User: The target is a putative bacterial endonuclease, and the binder is a nanobody. Both are numbered sequentially along the chains below. Where on the target does the binder sit?
Target: MKTSYVYILTNKYRTTFYIGITSELTKRIAEHQLGKGSLFTAKYNLKYLIYYEEFLDIQQAIKREKQLKSWKKDWKIDLVKKKNPELKTIELI
Starting binder: QVQLQESGGGLVQAGGSLRLSCAASGNLSNILFMGWYRQAPGKERELVAGITVLGREIYADSVKGRFTISRDNAKNTVYLQMNSLKPEDTAVYYCAVKKLPPGVGVGVERYWGQGTQVTVSS

A model of the two together, with the target as the first chain:
């Protein structure tokens, strides 16, 4: 059974947030850090991982991704702050 | 949990070579980095060389051109070939793995081997 992830990226100033989904979290985050993730994240320098959720069922990950994308910015921030109050980057390397 | 088993350290004359091996076992999902750090007496542990999840090789400036990192994915093993060794390379060398923990997370896990002594005599 293949694991899926919903993850949140932000910029240096933590003013813009991106919700993504992937089955290969470590490779996907590394792509974003090299500016090779998506046109949107590259354009706005959204390369800092601050949160992720693991799912064993891809349909639950898709549902969660859609839910988080629909949320207001403050709701996304509140979610992340429950485990990461300072919105610190999860360092990949 | 990840277990790291280092081998290949020892005593060698300046100009000589050693090859370090680090075999990883346990939960090896979501590895970001495998590599080597070293710590000389009275100094902080420093990155020597490593390889990222995308295959990028990283080297400290002090070892570029002399050390080569490589990986055998089938054996979950990383190797450090150390050539043209200098007395300044004398240190305990630690294998390191960095990975994402399972579940909901906001951090990374770092795992260290027990260390293997490398001593370079003049």
């Amino acid at each position: 059974m293949k694991t899926s992830y919903v993850y949140i990226l932000t910029n240096k100033y933590r003013t813009t947030f991106y919700i993504g989904i992937t089955s290969e979290l470590t490779k996907r985050i590394a792509e974003h850090q090299l500016g090779k993730g998506s046109l949107f994240t590259a354009k706005y320098n959204l390369k800092y991982l601050i949160y992720y959720e693991e799912f064993l069922d891809i349909q639950q990950a898709i549902k969660r991704e859609k839910q988080l994308k629909s949320w207001k910015k403050d709701w996304k921030i509140d979610l992340v702050k429950k485990k990461n109050p300072e919105l610190k980057t999860i360092e990949l390397i | 949990q990840v277990q790291l088993q280092e081998s290949g350290g020892g005593l060698v004359q300046a100009g000589g070579s050693l090859r370090l091996s680090c075999a990883a076992s346990g939960n090896l999902s979501n590895i970001l980095f495998m590599g080597w750090y070293r710590q000389a007496p009275g100094k902080e542990r420093e990155l020597v060389a490593g390889i990222t999840v995308l295959g990028r090789e990283i080297y400290a400036d002090s070892v570029k051109g002399r050390f080569t990192i490589s990986r055998d994915n089938a054996k979950n093993t990383v190797y450090l070939q150390m050539n043209s060794l200098k007395p300044e390379d004398t240190a305990v060398y630690y294998c390191a793995v960095k990975k994402l923990p399972p579940g909901v997370g906001v951090g990374v896990e770092r795992y260290w081997g027990q260390g293997t002594q490398v001593t370079v005599s003049s």

Advisor: It sits on a mixed patch. A helix offers T26, K27, A30 and L34, neighbouring strands offer Y5, Y51, Y52, E53 and E54, and L92 and I93 lie in a loop near the chain's end. In the starting model, binder CDR1 and CDR2 cover the helix and the end loop. CDR3 runs along the strands, where the backbones of binder G103 and G105 hydrogen-bond with E54 and Y52. Whether each swap helps or hurts binding is a computer prediction, as are the structures; no experiment has checked either.

User: Step one pairs L32I with G103P. I only have budget for variants that improve binding. Does this one qualify?

Advisor: Binder L32 packs against target T26 and L92, while G103 hydrogen-bonds with E54 through its backbone. The pair doesn't qualify: predicted binding goes down, and the start remains the running best. The model gives no reliable placement, so new contacts can't be read. Proline has no backbone N–H to donate, which may cost some of the E54 bonding.

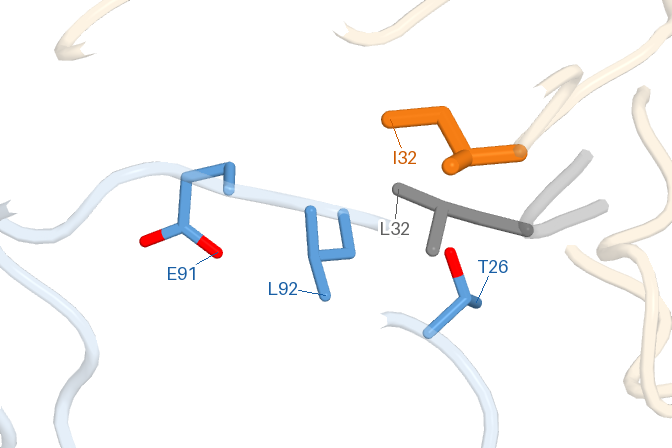
L32I beside target residues T26, E91 and L92, with the old side chain gray, the new one orange and the target blue. The close-ups each come from a single predicted structure, whose polar contacts are dashed; some don't hold up in repeat predictions, and the text doesn't count them.

User: Next, I31E plus L100P. Tighter or looser?

Advisor: Binder I31 makes only slight contact with T26. L100 is busier, packing on L25, T26 and Y52. The prediction is looser, so the running best stays. Again the model is unsure where the variant sits. One plausible reason is that proline is smaller than leucine and covers less of that greasy spot.

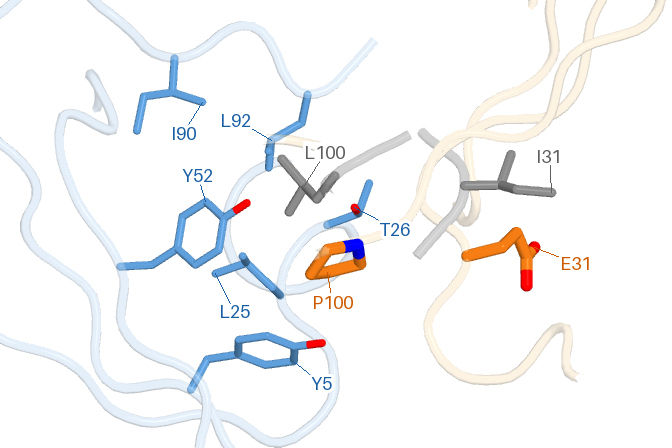
L100P and I31E near target residues Y5, L25, T26, Y52, I90 and L92.

User: Now R56K with V106I. Beneficial, detrimental or neutral?

Advisor: Binder R56 has no steady contact with the target; V106 packs on Y51, K83 and N84. The predicted label is beneficial, and this pair becomes the running best. K56 still touches nothing steadily, whereas I106 now reaches L49, I50, N84 and I90. The contacts point to isoleucine's extra greasy bulk, though the pair was not split.

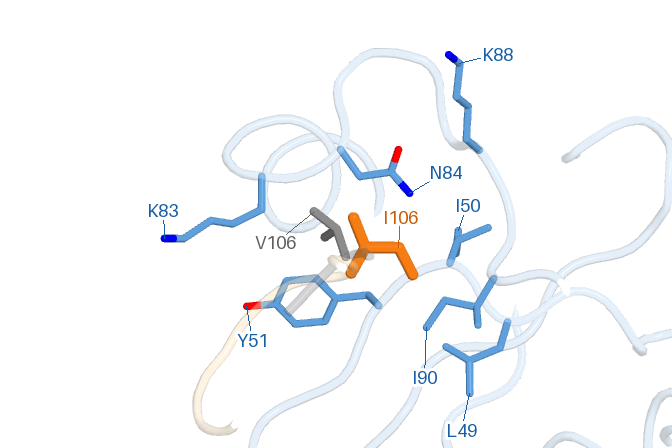
V106I among target residues L49, I50, Y51, K83, N84, K88 and I90.

User: The next step is V53I together with I106V, which undoes a swap just made. Does it improve, impair or maintain binding?

Advisor: Binder V53 packs on T26 and K27, and I106 has the contacts just described. The pair likely impairs binding, by prediction, so the running best is unchanged. I53 keeps V53's contacts, while V106 returns to Y51, K83 and N84. Losing isoleucine's reach to L49, I50 and I90 probably matters.

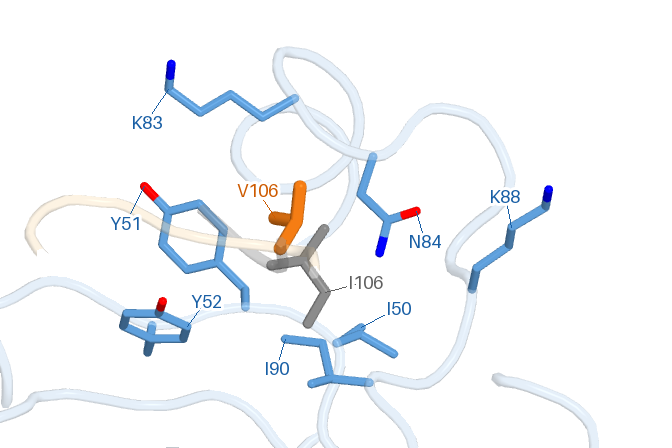
I106V near target residues I50, Y51, Y52, K83, N84, K88 and I90.

User: I hope you don't mind my asking, but do I58V and G107S reduce how well the binder holds on?

Advisor: Binder I58 packs on I93, and G107 lies close to Y52 and I90 with little real contact. Yes, the predicted hold is much reduced, and the pair is dropped. No trustworthy pose emerges. Valine is only slightly smaller than isoleucine, so the contacts don't explain so large a loss.

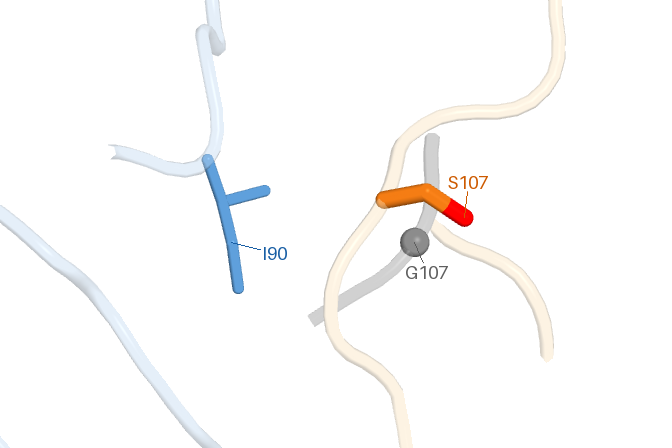
G107S beside target residue I90.

User: Do L100R and V104I qualify as an improvement?

Advisor: In the running best, binder L100 packs on L25, T26, Y52 and I90, and V104 on Y51 and E53. They don't qualify: predicted binding falls steeply, and the running best stands. The variant's placement is too uncertain to list contacts. Arginine puts a charge where leucine had greasy neighbours, a likely part of the problem.

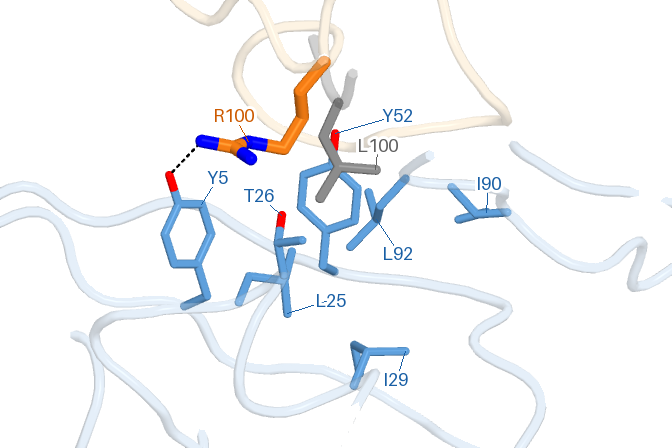
L100R near target residues Y5, L25, T26, I29, Y52, I90 and L92.

User: What about V53R with G105T, tighter or looser?

Advisor: Binder V53 rests on T26 and K27. G105 and Y52 are joined backbone to backbone by a hydrogen bond. The prediction is much looser, so neither swap is kept. The model can't place the variant with confidence. Arginine beside K27 sets positive charge against positive charge, which may contribute.

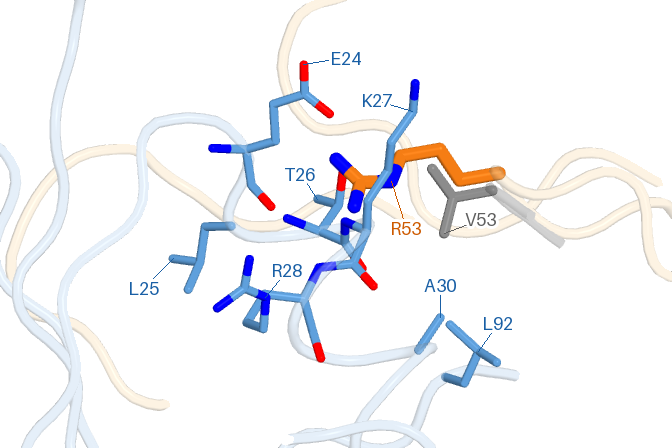
V53R, laid onto the earlier design's pose, near target residues E24, L25, T26, K27, R28, A30 and L92.

User: Then P102K and G105N. Which label fits?

Advisor: Binder P102 only grazes E54, and G105 has the same backbone bond to Y52. The predicted label is detrimental, by a wide margin, and the running best holds. No dependable pose comes out. A lysine near E54 might look attractive on charge alone, but any such gain doesn't rescue the pair. Glycine's lack of a side chain may be what position 105 needs.

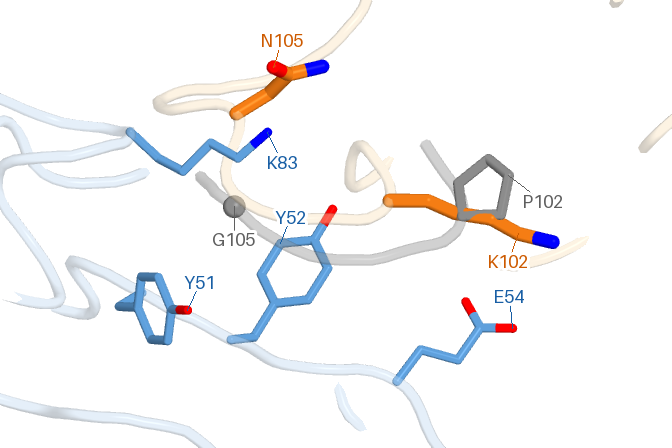
G105N and P102K, laid onto the earlier design's pose, near target residues Y51, Y52, E54 and K83.

User: V53I returns, this time with P101R. Improve, impair or maintain?

Advisor: Binder V53 packs on T26 and K27, and P101 hydrogen-bonds to Y52 through its backbone. The pair likely maintains binding, the prediction being about level, so it isn't carried forward. I53 touches the same residues, and R101 keeps the backbone bond. That preservation plausibly explains the flat result.

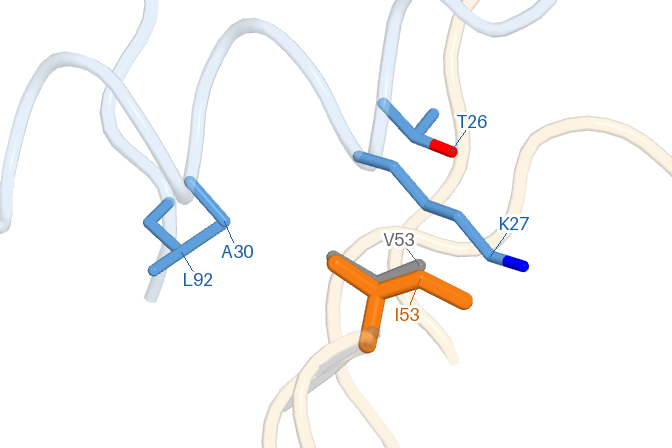
V53I beside target residues T26, K27, A30 and L92.

User: Does the combination of N30L and L54I weaken the hold?

Advisor: Binder N30 hydrogen-bonds to Y5 and packs on T26, while L54 lies against K27, A30 and E31. No, the hold is predicted to become firmer, and the pair becomes the running best. L30 gives up the hydrogen bond but packs on Y5, L25 and T26; I54 touches K27, A30 and L34. More greasy contact is a likely reason, with credit shared between the swaps.

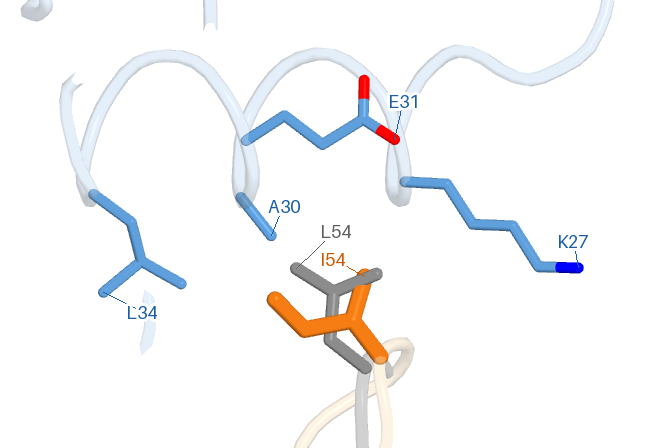
L54I on the target helix, near K27, A30, E31 and L34.

User: Does T52L with L100V earn a place in the budget?

Advisor: Binder T52 packs on L92, and L100 on L25, T26, Y52 and I90. It qualifies: predicted binding goes up, and the pair joins the running best. L52 still packs on L92, while the smaller V100 keeps only T26 and Y52. Leucine offers L92 a greasier partner than threonine, which may outweigh what position 100 gives up.

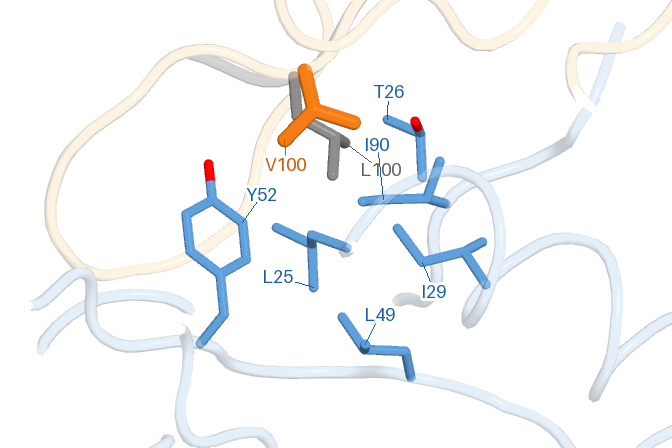
L100V near target residues L25, T26, I29, L49, Y52 and I90.

User: Next come I31V and G105A. Tighter or looser?

Advisor: Binder I31 now has a backbone hydrogen bond to T26, and G105 still pairs with Y52. The prediction is far looser, so the running best is kept. V31 retains its bond, but A105 loses the one to Y52 and merely brushes K83. The backbone pairing between G103 and E54 goes too. Even alanine's small methyl group may be too much at 105.

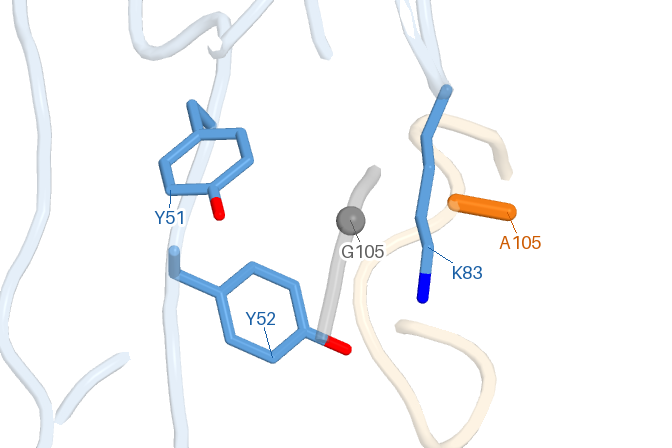
G105A near target residues Y51, Y52 and K83.

User: I58F and G105Q: beneficial, detrimental or neutral?

Advisor: Binder I58 packs on I93, and G105 bonds with Y52 as before. The predicted label is strongly detrimental, and the pair is set aside. The variant has no well-defined pose. Glutamine is another, larger side chain at 105, and phenylalanine adds bulk at 58, so crowding is a reasonable guess.

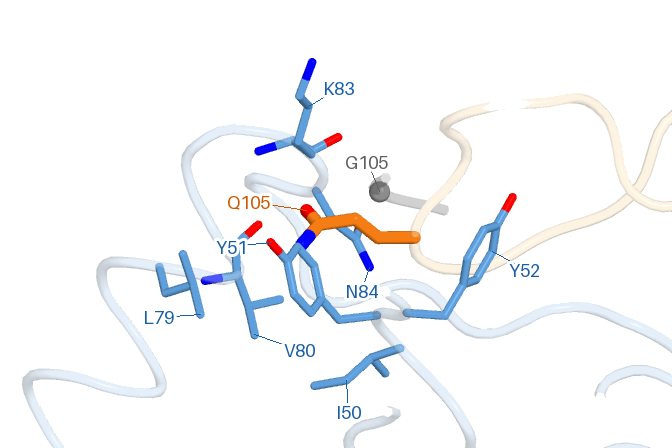
G105Q, laid onto the earlier design's pose, near target residues I50, Y51, Y52, L79, V80, K83 and N84.

User: How about G103N with I106V: improves, impairs or maintains?

Advisor: Binder G103 hydrogen-bonds with E54 through its backbone, including a backbone-to-backbone link. I106 packs on L49, I50, N84 and I90. The pair likely impairs binding, and badly, by prediction; nothing is carried forward. N103 loses the backbone-to-backbone link but keeps another backbone bond to E54, and the smaller V106 loses L49. Both losses may count.

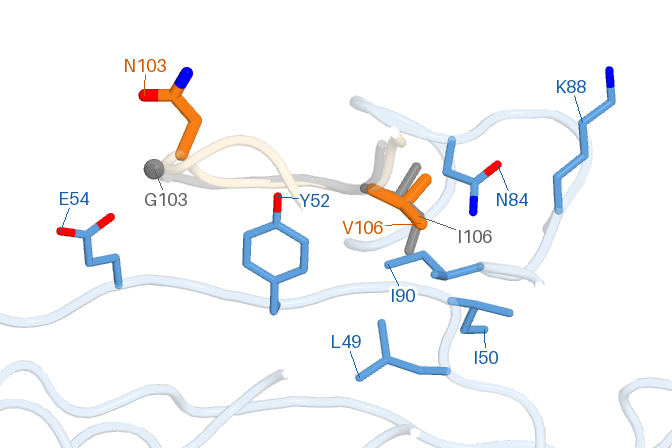
I106V and G103N near target residues L49, I50, Y52, E54, N84, K88 and I90.

User: Would P101I and G103R reduce the binder's grip?

Advisor: Binder P101 has its backbone bond to Y52, and G103 its bonds to E54. Yes, the predicted grip is reduced, and the running best remains. I101 keeps its bond, but R103 only skims Y52 and E54. Binder R110 gains a hydrogen bond to the backbone of I93, without making up the difference. Arginine's charge could suit E54, yet the lost backbone bonding seems to cost more.

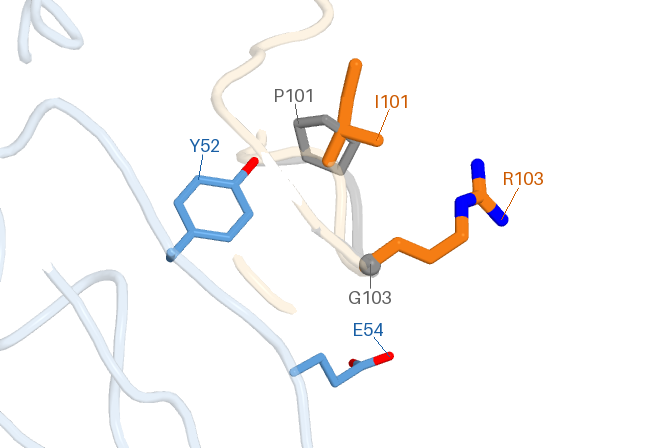
G103R and P101I near target residues Y52 and E54.

User: And I58L with G103A, does that qualify?

Advisor: Binder I58 packs on I93, and G103 is still bonded to E54. It doesn't qualify: predicted binding goes down, leaving the running best as it was. L58 stays on I93, but A103 loses its hydrogen bonds and sits loosely by Y52, E53 and E54. As with the other replacements there, a side chain at 103 appears to disturb the backbone bonding.

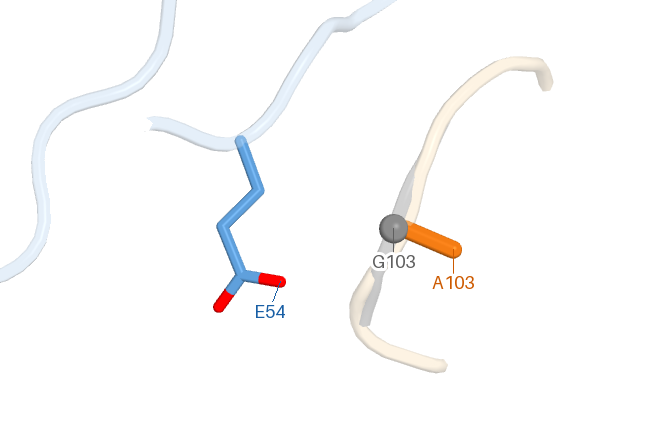
G103A beside target residue E54.

User: Now I54L and V108L. Tighter or looser?

Advisor: Binder I54 packs on K27, A30 and L34, and V108 on I90. The prediction is much looser, so both swaps are left out. The whole binder settles differently: L54 meets Q33, K47 and Y48, and L108 meets T26. With the pose itself changed, the contacts can't say which swap is to blame.

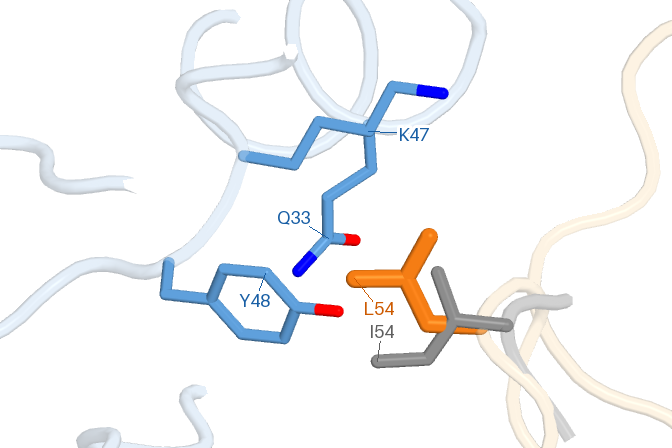
I54L near target residues Q33, K47 and Y48, with the old binder laid onto the new pose.

User: Which label suits L52R with V108A?

Advisor: Binder L52 packs on L92, and V108 on I90. The predicted label is detrimental, by a large margin, and the running best is retained. R52 shifts to I93, and A108 scarcely meets I90. A charge in place of a greasy side chain, plus a smaller residue at 108, probably strips away useful packing.

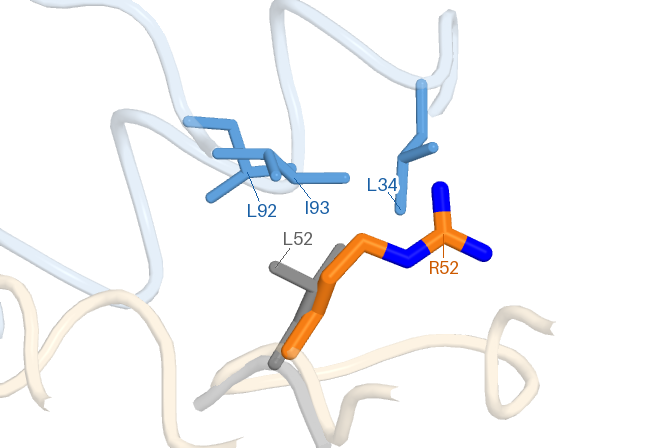
L52R near target residues L34, L92 and I93.

User: Where does that leave the design?

Advisor: The overall best is the running best from the T52L and L100V step. It carries N30L, T52L, L54I, R56K, L100V and V106I, and is predicted to bind far better than the start, with a confidently modelled interface.
Final binder: QVQLQESGGGLVQAGGSLRLSCAASGNLSLILFMGWYRQAPGKERELVAGILVIGKEIYADSVKGRFTISRDNAKNTVYLQMNSLKPEDTAVYYCAVKKVPPGVGIGVERYWGQGTQVTVSS

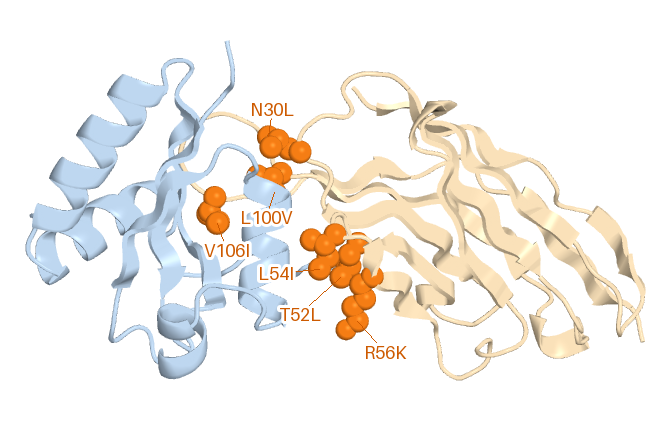
The whole final complex, with the target pale blue, the binder pale orange and the side chains that differ from the start as orange spheres.

User: So what does this target want from a binder?

Advisor: The predictions favor greasy side chains around a CDR3 backbone that stays free to bond. On the helix side, they favor leucine at 30, a valine or isoleucine at 53, and isoleucine at 54. Leucine at 52 suits L92, and isoleucine at 58 suits I93. In CDR3, isoleucine at 106 reaches L49, I50 and I90; valine there came with a loss each time, though always alongside another swap. Valine works at 100 and at 108, facing T26 and Y52 in the first case and I90 in the second.

Glycines 103 and 105 look like the positions to protect. Every replacement tried at either one came with a predicted loss, and at 105 the loss was always large. Their partners changed too, so this is a strong pattern rather than proof. Position 101 seems more forgiving, because its bond to Y52 comes from the backbone.

What to avoid, on these predictions, is arginine at 52, 53 or 100, and side chains at 103 or 105 chosen for their charge or size. Since swaps came in pairs, testing them singly would show which ones truly matter.